Mutating an antibody Fv against the ribonuclease P protein component from Chloroflexota

Target sequence: MEKKFRLRKSKDFLQFRSGRKTYSDQLLRILFRFNCTSFSRVGFSVGKNVGNAVTRNRIKRRLREIVVLSDLLSSFQGDLIIIAKPNSGKSSFDDIRNSLISLVKRI

Starting Fv: VH: QVQLQQPGAELVKPGASVRLSCKASGYTFTKYAMYWVRQRPGQGLQSIGGILPKIDETNFNERFKTKATLTVDKSSSIAYLQLNSLTSEDSAVYYCTRMKKTEYGYTLAYWGQGTLVTVSA VL: DIQMTQTTSSLSASLGDRVTISCRASQDIDNNLNWYQQKPDGTVKLLIYYASSLQSGVSSRFSGSGSGTDYSLTIKNLEQEDIATYFCQQDYSMPMTFGGGTKLEIK

Predicted complex (target, then binder):
Amino acid sequence: MEKKFRLRKSKDFLQFRSGRKTYSDQLLRILFRFNCTSFSRVGFSVGKNVGNAVTRNRIKRRLREIVVLSDLLSSFQGDLIIIAKPNSGKSSFDDIRNSLISLVKRI
Amino acid sequence: QVQLQQPGAELVKPGASVRLSCKASGYTFTKYAMYWVRQRPGQGLQSIGGILPKIDETNFNERFKTKATLTVDKSSSIAYLQLNSLTSEDSAVYYCTRMKKTEYGYTLAYWGQGTLVTVSA
Amino acid sequence: DIQMTQTTSSLSASLGDRVTISCRASQDIDNNLNWYQQKPDGTVKLLIYYASSLQSGVSSRFSGSGSGTDYSLTIKNLEQEDIATYFCQQDYSMPMTFGGGTKLEIK
């Protein structure tokens, strides 16, 4: 995934302190801000409460794969942060994918 | 066919507020962002901000953050731009424009005819 | 903010001519550059998006080119109806910004 589609800098994450929409389920939380630019961006937050470093890297990789394989950036206009909840650490790929797709449909 | 209907003109006094309408038809109103642009006499186009009607999310050009408010009426498919504390500097043509999804992202593809706002004592 | 510069503010040409209108961005905008036509009555129409893609229903006499910071709109075989002001606009970064316009007159 090209760097221009990624939220990576601390400045990008700080903008979500206000003027945002939040949706969540048992596996994930998403934060969304409308952005009128031509393209959408995504960031990932997988904290230590999800598991050890191996588990966290696996979940982050799965989330990136879902974003690419589902063409998820074409489903919304703006900036999205995907936050993994503890239960995602022990959930299947398909469960995480269905959770993320369902949450993004609410946008 | 996508249509965006705007009133032709508004005459307002300094210090007042005005609410400009943009009636949308020919598409599912909640599916696409609406954006607003102004053009002062003899000048270029200036971005104001946009709104996603489905979830009422807005994004403003910082210059307009206190001057302008964006709202929608989903049941009537109308987008509104409210302008506050009007001065002669706010005299301009105000356009609504609907964003269109392309193979590369989004672009301002459909435009209203514009509303001429004249701020005069 | 990204500044969009159209150094030619007005331009005269004859029917049947080929004209080129230039636009420069203050930074690389990765082809996120659109062109608009504004008729004398104020009507605004999208011509070109993403630097070179022709909008549906727009004459193939219009074409866009360029990359990085430098972009151009070309109009072939000028017709009377081409009397208008032409604006470039970037949608790479908020706020979206427009060039100052190039007014085309036909001799």

The site on the target centred on strand residues F32 and R33 and the loop running from F34 to F39. Around them lay K4, the stretch from G19 to Y23, the S74/F76/Q77 patch and the C-terminal residues K105 to I107. Binder residues are marked HC (heavy chain) or LC (light chain), and all others belong to the target. Numbering is sequential along each chain and follows no antibody scheme.

All structures and binding changes here were predicted by computation, not observed. The starting Fv served as the first lead.

Step 1. The HC K54V/G105Y variant was predicted to bind far less strongly than the starting Fv. HC K54, in CDR-H2, had hydrogen-bonded to the backbone of K105 and I107 and rested against I107, while HC G105, in CDR-H3, only grazed S38. The variant could not be placed reliably. Valine cannot make those side-chain bonds, and tyrosine may have crowded the glycine's position.

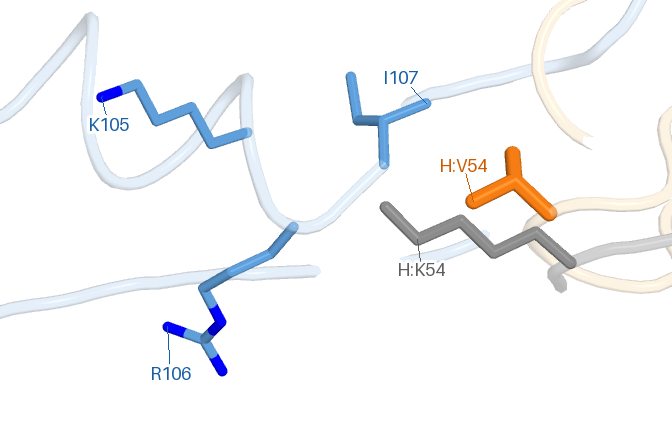
HC K54V beside target K105, R106 and I107, with the old side chain in gray, the new one in orange and target residues in blue. Only one of the repeated predictions is pictured each time, with dashes for its possible hydrogen bonds; the description keeps to bonds found in a majority of the models.

Step 2. On HC I55N/G105Q, predicted binding fell sharply. HC I55 had lain against K21, F32 and I107, its backbone hydrogen-bonded to K21. No dependable complex emerged. Asparagine probably suited this largely nonpolar surface poorly, although the glycine replacement, at the same position as in step 1, could also have been responsible.

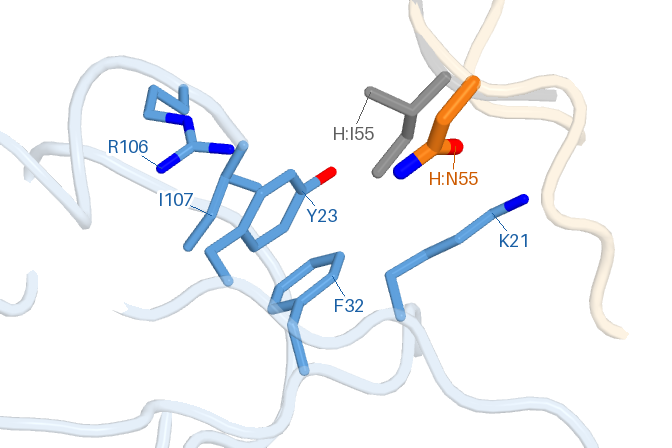
HC I55N with target K21, Y23, F32, R106 and I107.

Step 3. After HC Y35D/M99F, the binder showed a large loss in predicted affinity. Both original residues, from CDR-H1 and CDR-H3, had packed against C36, and the variant's binding mode was uncertain. A charge and a rigid ring were plausibly poor substitutes for the tyrosine and flexible methionine around this cysteine.

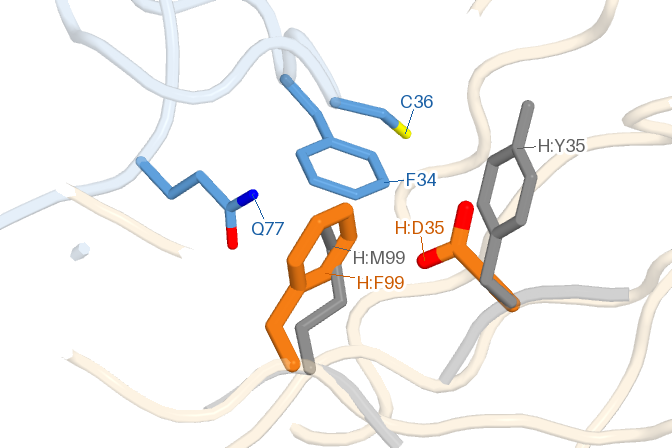
HC M99F and HC Y35D, laid onto the earlier design's pose, with target F34, C36 and Q77.

Step 4. With HC L52R/N59S, the Fv was expected to bind less strongly than the current lead. HC L52 had touched both F32 and F34. Arginine kept F34 and reached I107, bonding to its backbone, but left F32. HC S59 still touched F34 but lacked the asparagine's hydrogen bond to its backbone. The new contact apparently did not repay these losses.

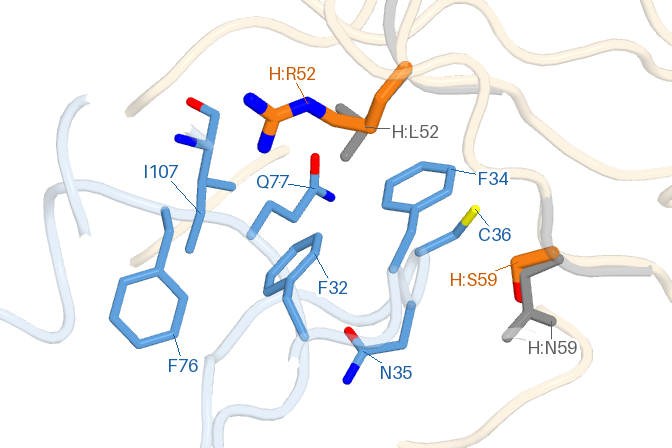
HC L52R and HC N59S with target F32, F34 and I107.

Step 5. For HC L52H/LC M94L, modelled binding dropped steeply. LC M94, in CDR-L3, had rested on C36 and T37, and the variant found no trustworthy pose. The more polar histidine may have fitted badly against F32 and F34, but the two mutations could not be separated.

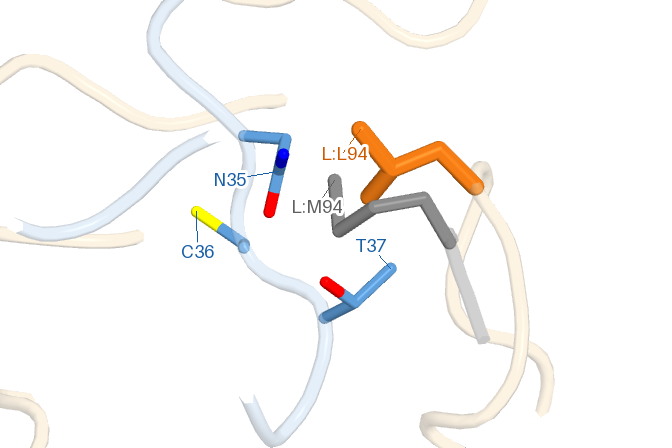
LC M94L with target N35, C36 and T37.

Step 6. HC Y106W/LC M94S brought a gain in predicted affinity. HC W106, in CDR-H3, kept the tyrosine's main-chain hydrogen bond with S38 and its contact with Q77, and also reached S74 and F76. LC S94 only brushed N35, C36 and T37. Nearby, HC L52 picked up Q77 and HC N59 picked up C36. The larger ring may have helped, or the smaller serine may have let the target loop settle. Both mutations were carried forward in the new lead.

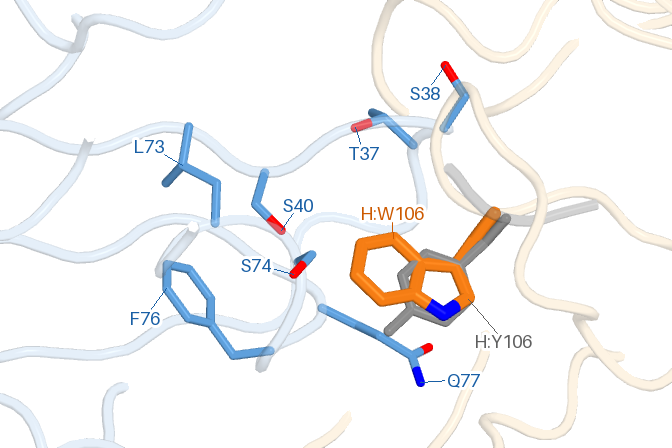
HC Y106W with target S38, S74, F76 and Q77.

Step 7. The LC Y92K/M96R variant was computed to bind less strongly than the current lead. LC K92 gave up most of the tyrosine's packing on F39. LC R96 exchanged the methionine's packing on C36 for contact with T37 and hydrogen bonds to the backbone of C36 and T37. Contacts from HC M99 to C36, HC L52 to Q77 and LC N32 to F39 also disappeared. Polar bonds seemed a poor trade for nonpolar cover here.

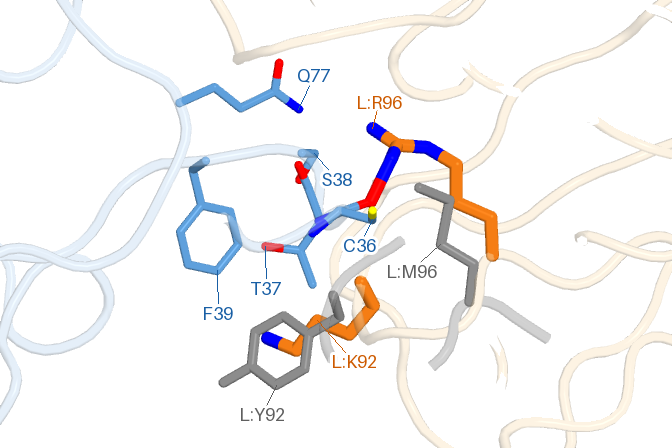
LC M96R and LC Y92K with target C36, T37, S38 and F39.

Step 8. On HC K101F/W106T, predicted binding went down markedly. HC K101 had packed against S74, which HC W106 also touched, along with F76 and Q77. The variant had no reliable placement. Threonine offers far less surface than tryptophan, and phenylalanine lacks the lysine's flexibility and polar tip, so either could have unsettled CDR-H3.

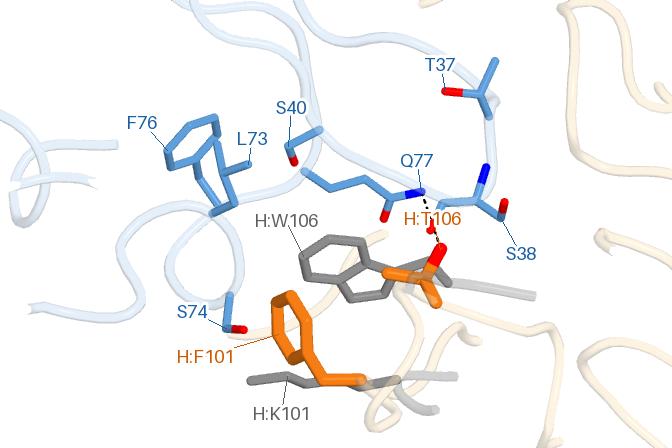
HC W106T and HC K101F with target S38, S74, F76 and Q77.

Step 9. After HC K54L/I55L, expected affinity lay far below that of the current lead. HC L54 made only glancing contact with I107 and no bonds to the target's C-terminal backbone. HC L55 still packed on F32 and I107, but its backbone bond to K21 was gone, as was the contact between HC L52 and Q77. With some packing preserved, the missing hydrogen bonds were the likelier cause.

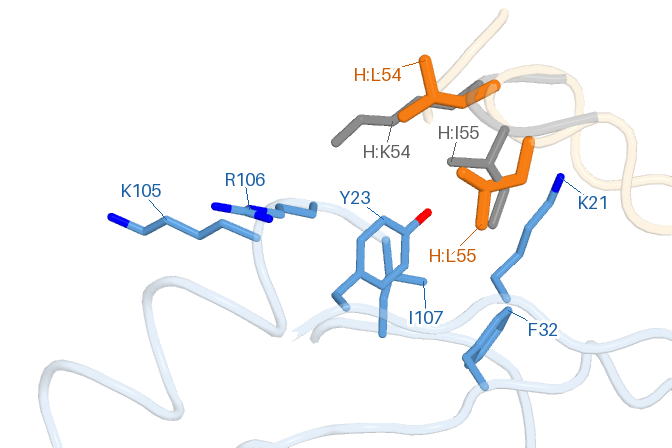
HC I55L and HC K54L with target K21, F32, K105 and I107.

Step 10. The LC Q55E/D91S variant was predicted to bind more strongly than the current lead. LC S91, in CDR-L3, retained the aspartate's packing and main-chain bonds with S38 and added a hydrogen bond from its own side chain. HC L52 lost touch with Q77. LC position 55, in CDR-L2, made no lasting target contact before or after. The small hydroxyl was the more evident explanation, though an electrostatic benefit of glutamate toward this basic target remained possible. This variant became the lead.

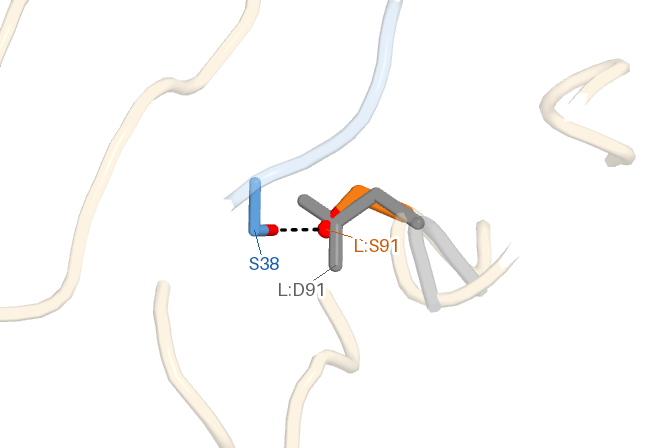
LC D91S with target S38.

Step 11. For HC L52W/T58F, computed binding went down. HC W52 kept F34 but traded F32 for F76 and Q77, while HC position 58 merely skimmed F34 with either residue. HC M99 gained Q77 and HC W106 touched F76, but HC I55 lost its backbone bond to K21. The bulky indole may have displaced CDR-H2.

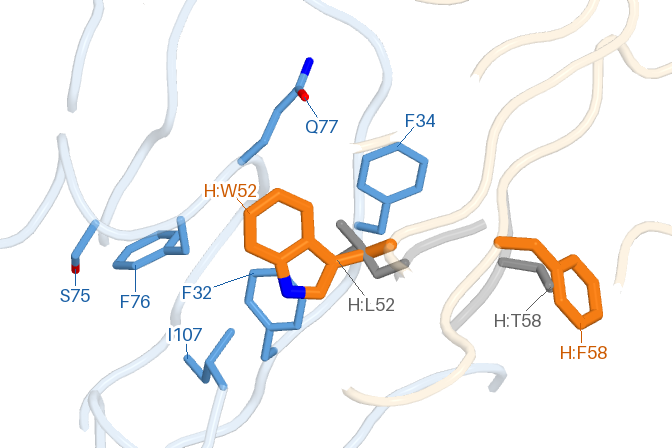
HC L52W and HC T58F with target F32, F34, F76 and Q77.

Step 12. HC E57Y/W106L led to a large loss in modelled affinity. HC E57, in CDR-H2, had packed against K21, F32 and F34. Tyrosine kept these, added R33, and bonded to the backbone of G19 and F34. HC L106 retained the contacts with S38 and Q77 that the tryptophan made in the current lead. HC I55, however, lost both its packing and its bond to K21. That loss, or the missing ring at HC 106, may have mattered, but the contacts did not explain so large a drop.

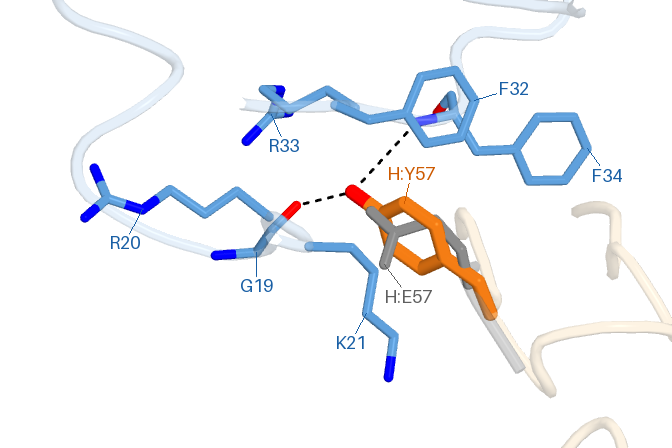
HC E57Y with target G19, K21, F32, R33 and F34.

Step 13. With HC L52I/E57K, the Fv was predicted to bind less strongly than the current lead. HC I52 preserved the leucine's contacts with F32 and F34. HC K57 left both rings and lay against R20 and K21, putting like charges together, which was probably unfavorable. The HC I55 bond to K21 and the HC M99 contact with C36 were also lost.

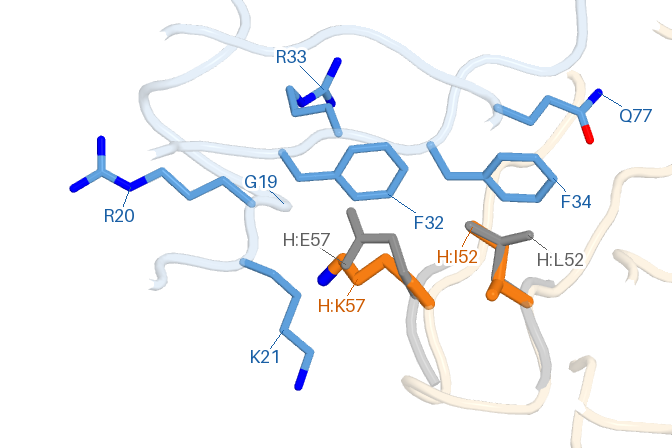
HC E57K and HC L52I with target R20, K21, F32 and F34.

Step 14. On HC L52I/K54G, expected binding fell a long way. HC I52 again held F32 and F34, whereas HC G54 made no persistent contact with the target. Together with steps 1 and 9, this suggested that the lysine's hold on the backbone of K105 and I107 was an important anchor.

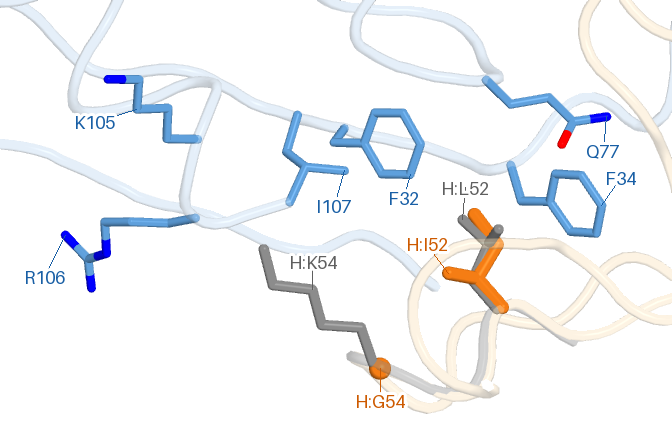
HC L52I and HC K54G with target F32, F34, K105 and I107.

Step 15. After HC I51L/LC S91W, the binder showed a loss in predicted affinity. HC position 51 stayed at the fringe of F34. LC W91 kept the main-chain bonds with S38, spread onto C36 and T37 and bonded to the C36 backbone, but lacked the serine's side-chain bond to S38. HC M99 moved from C36 to Q77, and HC Y35 gained F34. The large ring seemed to disturb an existing fit.

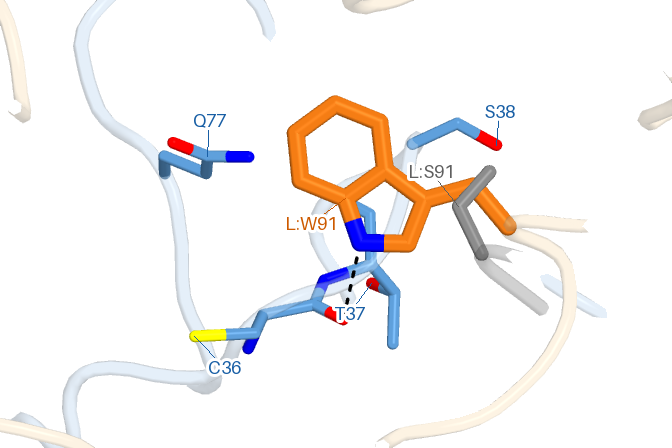
LC S91W with target C36, T37 and S38.

Step 16. The HC E57L/A109G variant was computed to bind more strongly than the current lead. HC L57 kept the glutamate's contacts with K21, F32 and F34 and extended to R20 and R33. Leucine plausibly suited the aromatic rings and the aliphatic stems of the basic residues. HC position 109 had no stable target contact either way, though glycine could have altered CDR-H3 flexibility. Both mutations were kept in the new lead.

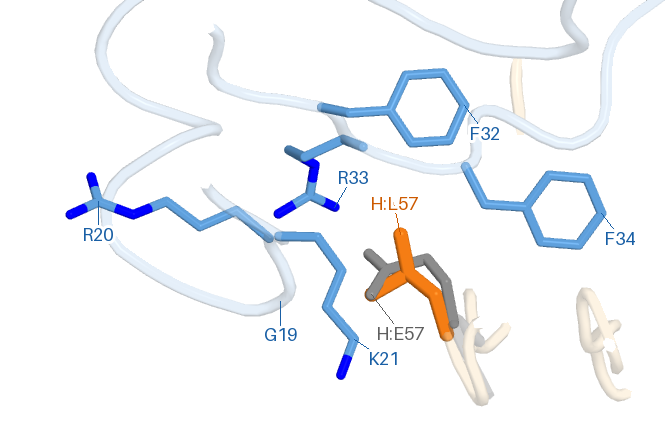
HC E57L with target R20, K21, F32, R33 and F34.

Step 17. For HC L57N/W106Y, predicted binding stayed about the same. HC N57 gave up packing on R20, F32 and R33 but hydrogen-bonded to the backbone of G19 and F34. HC Y106 kept the tryptophan's contacts and gained a further backbone bond to S38, while HC I55 stopped packing on K21. Hydrogen bonds may have offset the lost packing. The lead was unchanged.

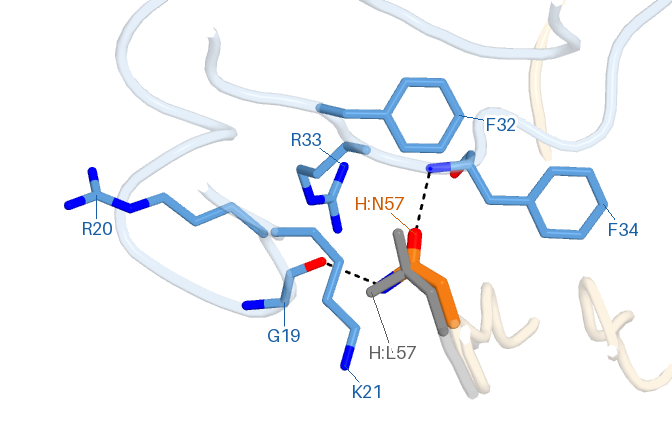
HC L57N with target G19, K21, F32 and F34.

The best design was the step 16 lead, carrying HC E57L/Y106W/A109G and LC Q55E/D91S/M94S. It was predicted to bind far better than the starting Fv, with a confidently modelled interface.

Final Fv: VH: QVQLQQPGAELVKPGASVRLSCKASGYTFTKYAMYWVRQRPGQGLQSIGGILPKIDLTNFNERFKTKATLTVDKSSSIAYLQLNSLTSEDSAVYYCTRMKKTEYGWTLGYWGQGTLVTVSA VL: DIQMTQTTSSLSASLGDRVTISCRASQDIDNNLNWYQQKPDGTVKLLIYYASSLESGVSSRFSGSGSGTDYSLTIKNLEQEDIATYFCQQSYSSPMTFGGGTKLEIK

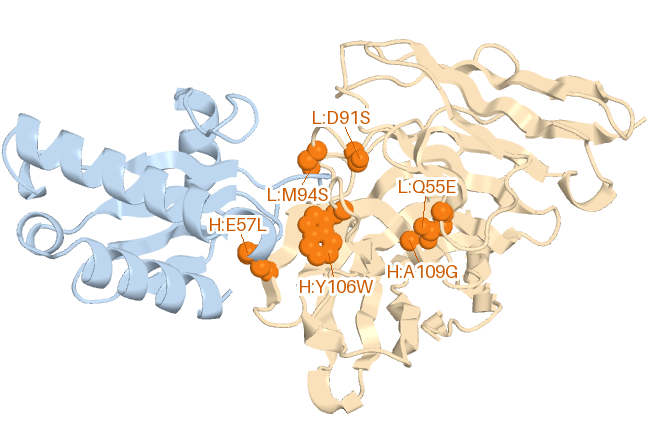
The final complex, with the target in pale blue, the binder in pale orange and side chains that differ from the start as orange spheres.

Because mutations came in pairs, what this target wanted at any one position remained an inference. Around F32 and F34, the predictions favored medium aliphatic side chains at HC L52, I55 and L57, although asparagine at HC 57 did about as well alongside HC Y106. They favored keeping the hydrogen bonds from HC K54 to the C-terminal backbone, from the HC I55 backbone to K21, and from HC N59 to the F34 backbone.

Along the C36 to F39 loop, they favored HC Y35, HC M99 and LC M96 covering C36, and the LC Y92 ring on F39. S38 was best served by a small hydroxyl at LC S91 and an aromatic residue at HC 106, whose main chain bonded to it. LC N32 on S38, HC A33 on F34 and the salt bridge from LC D30 to K4 persisted but were never varied.

The predictions argued against replacing HC K54, HC K101 or HC G105, placing a positive charge at HC 57 or in CDR-L3, and adding bulk at HC 52 or LC 91. New contacts generally did not pay when they displaced established ones.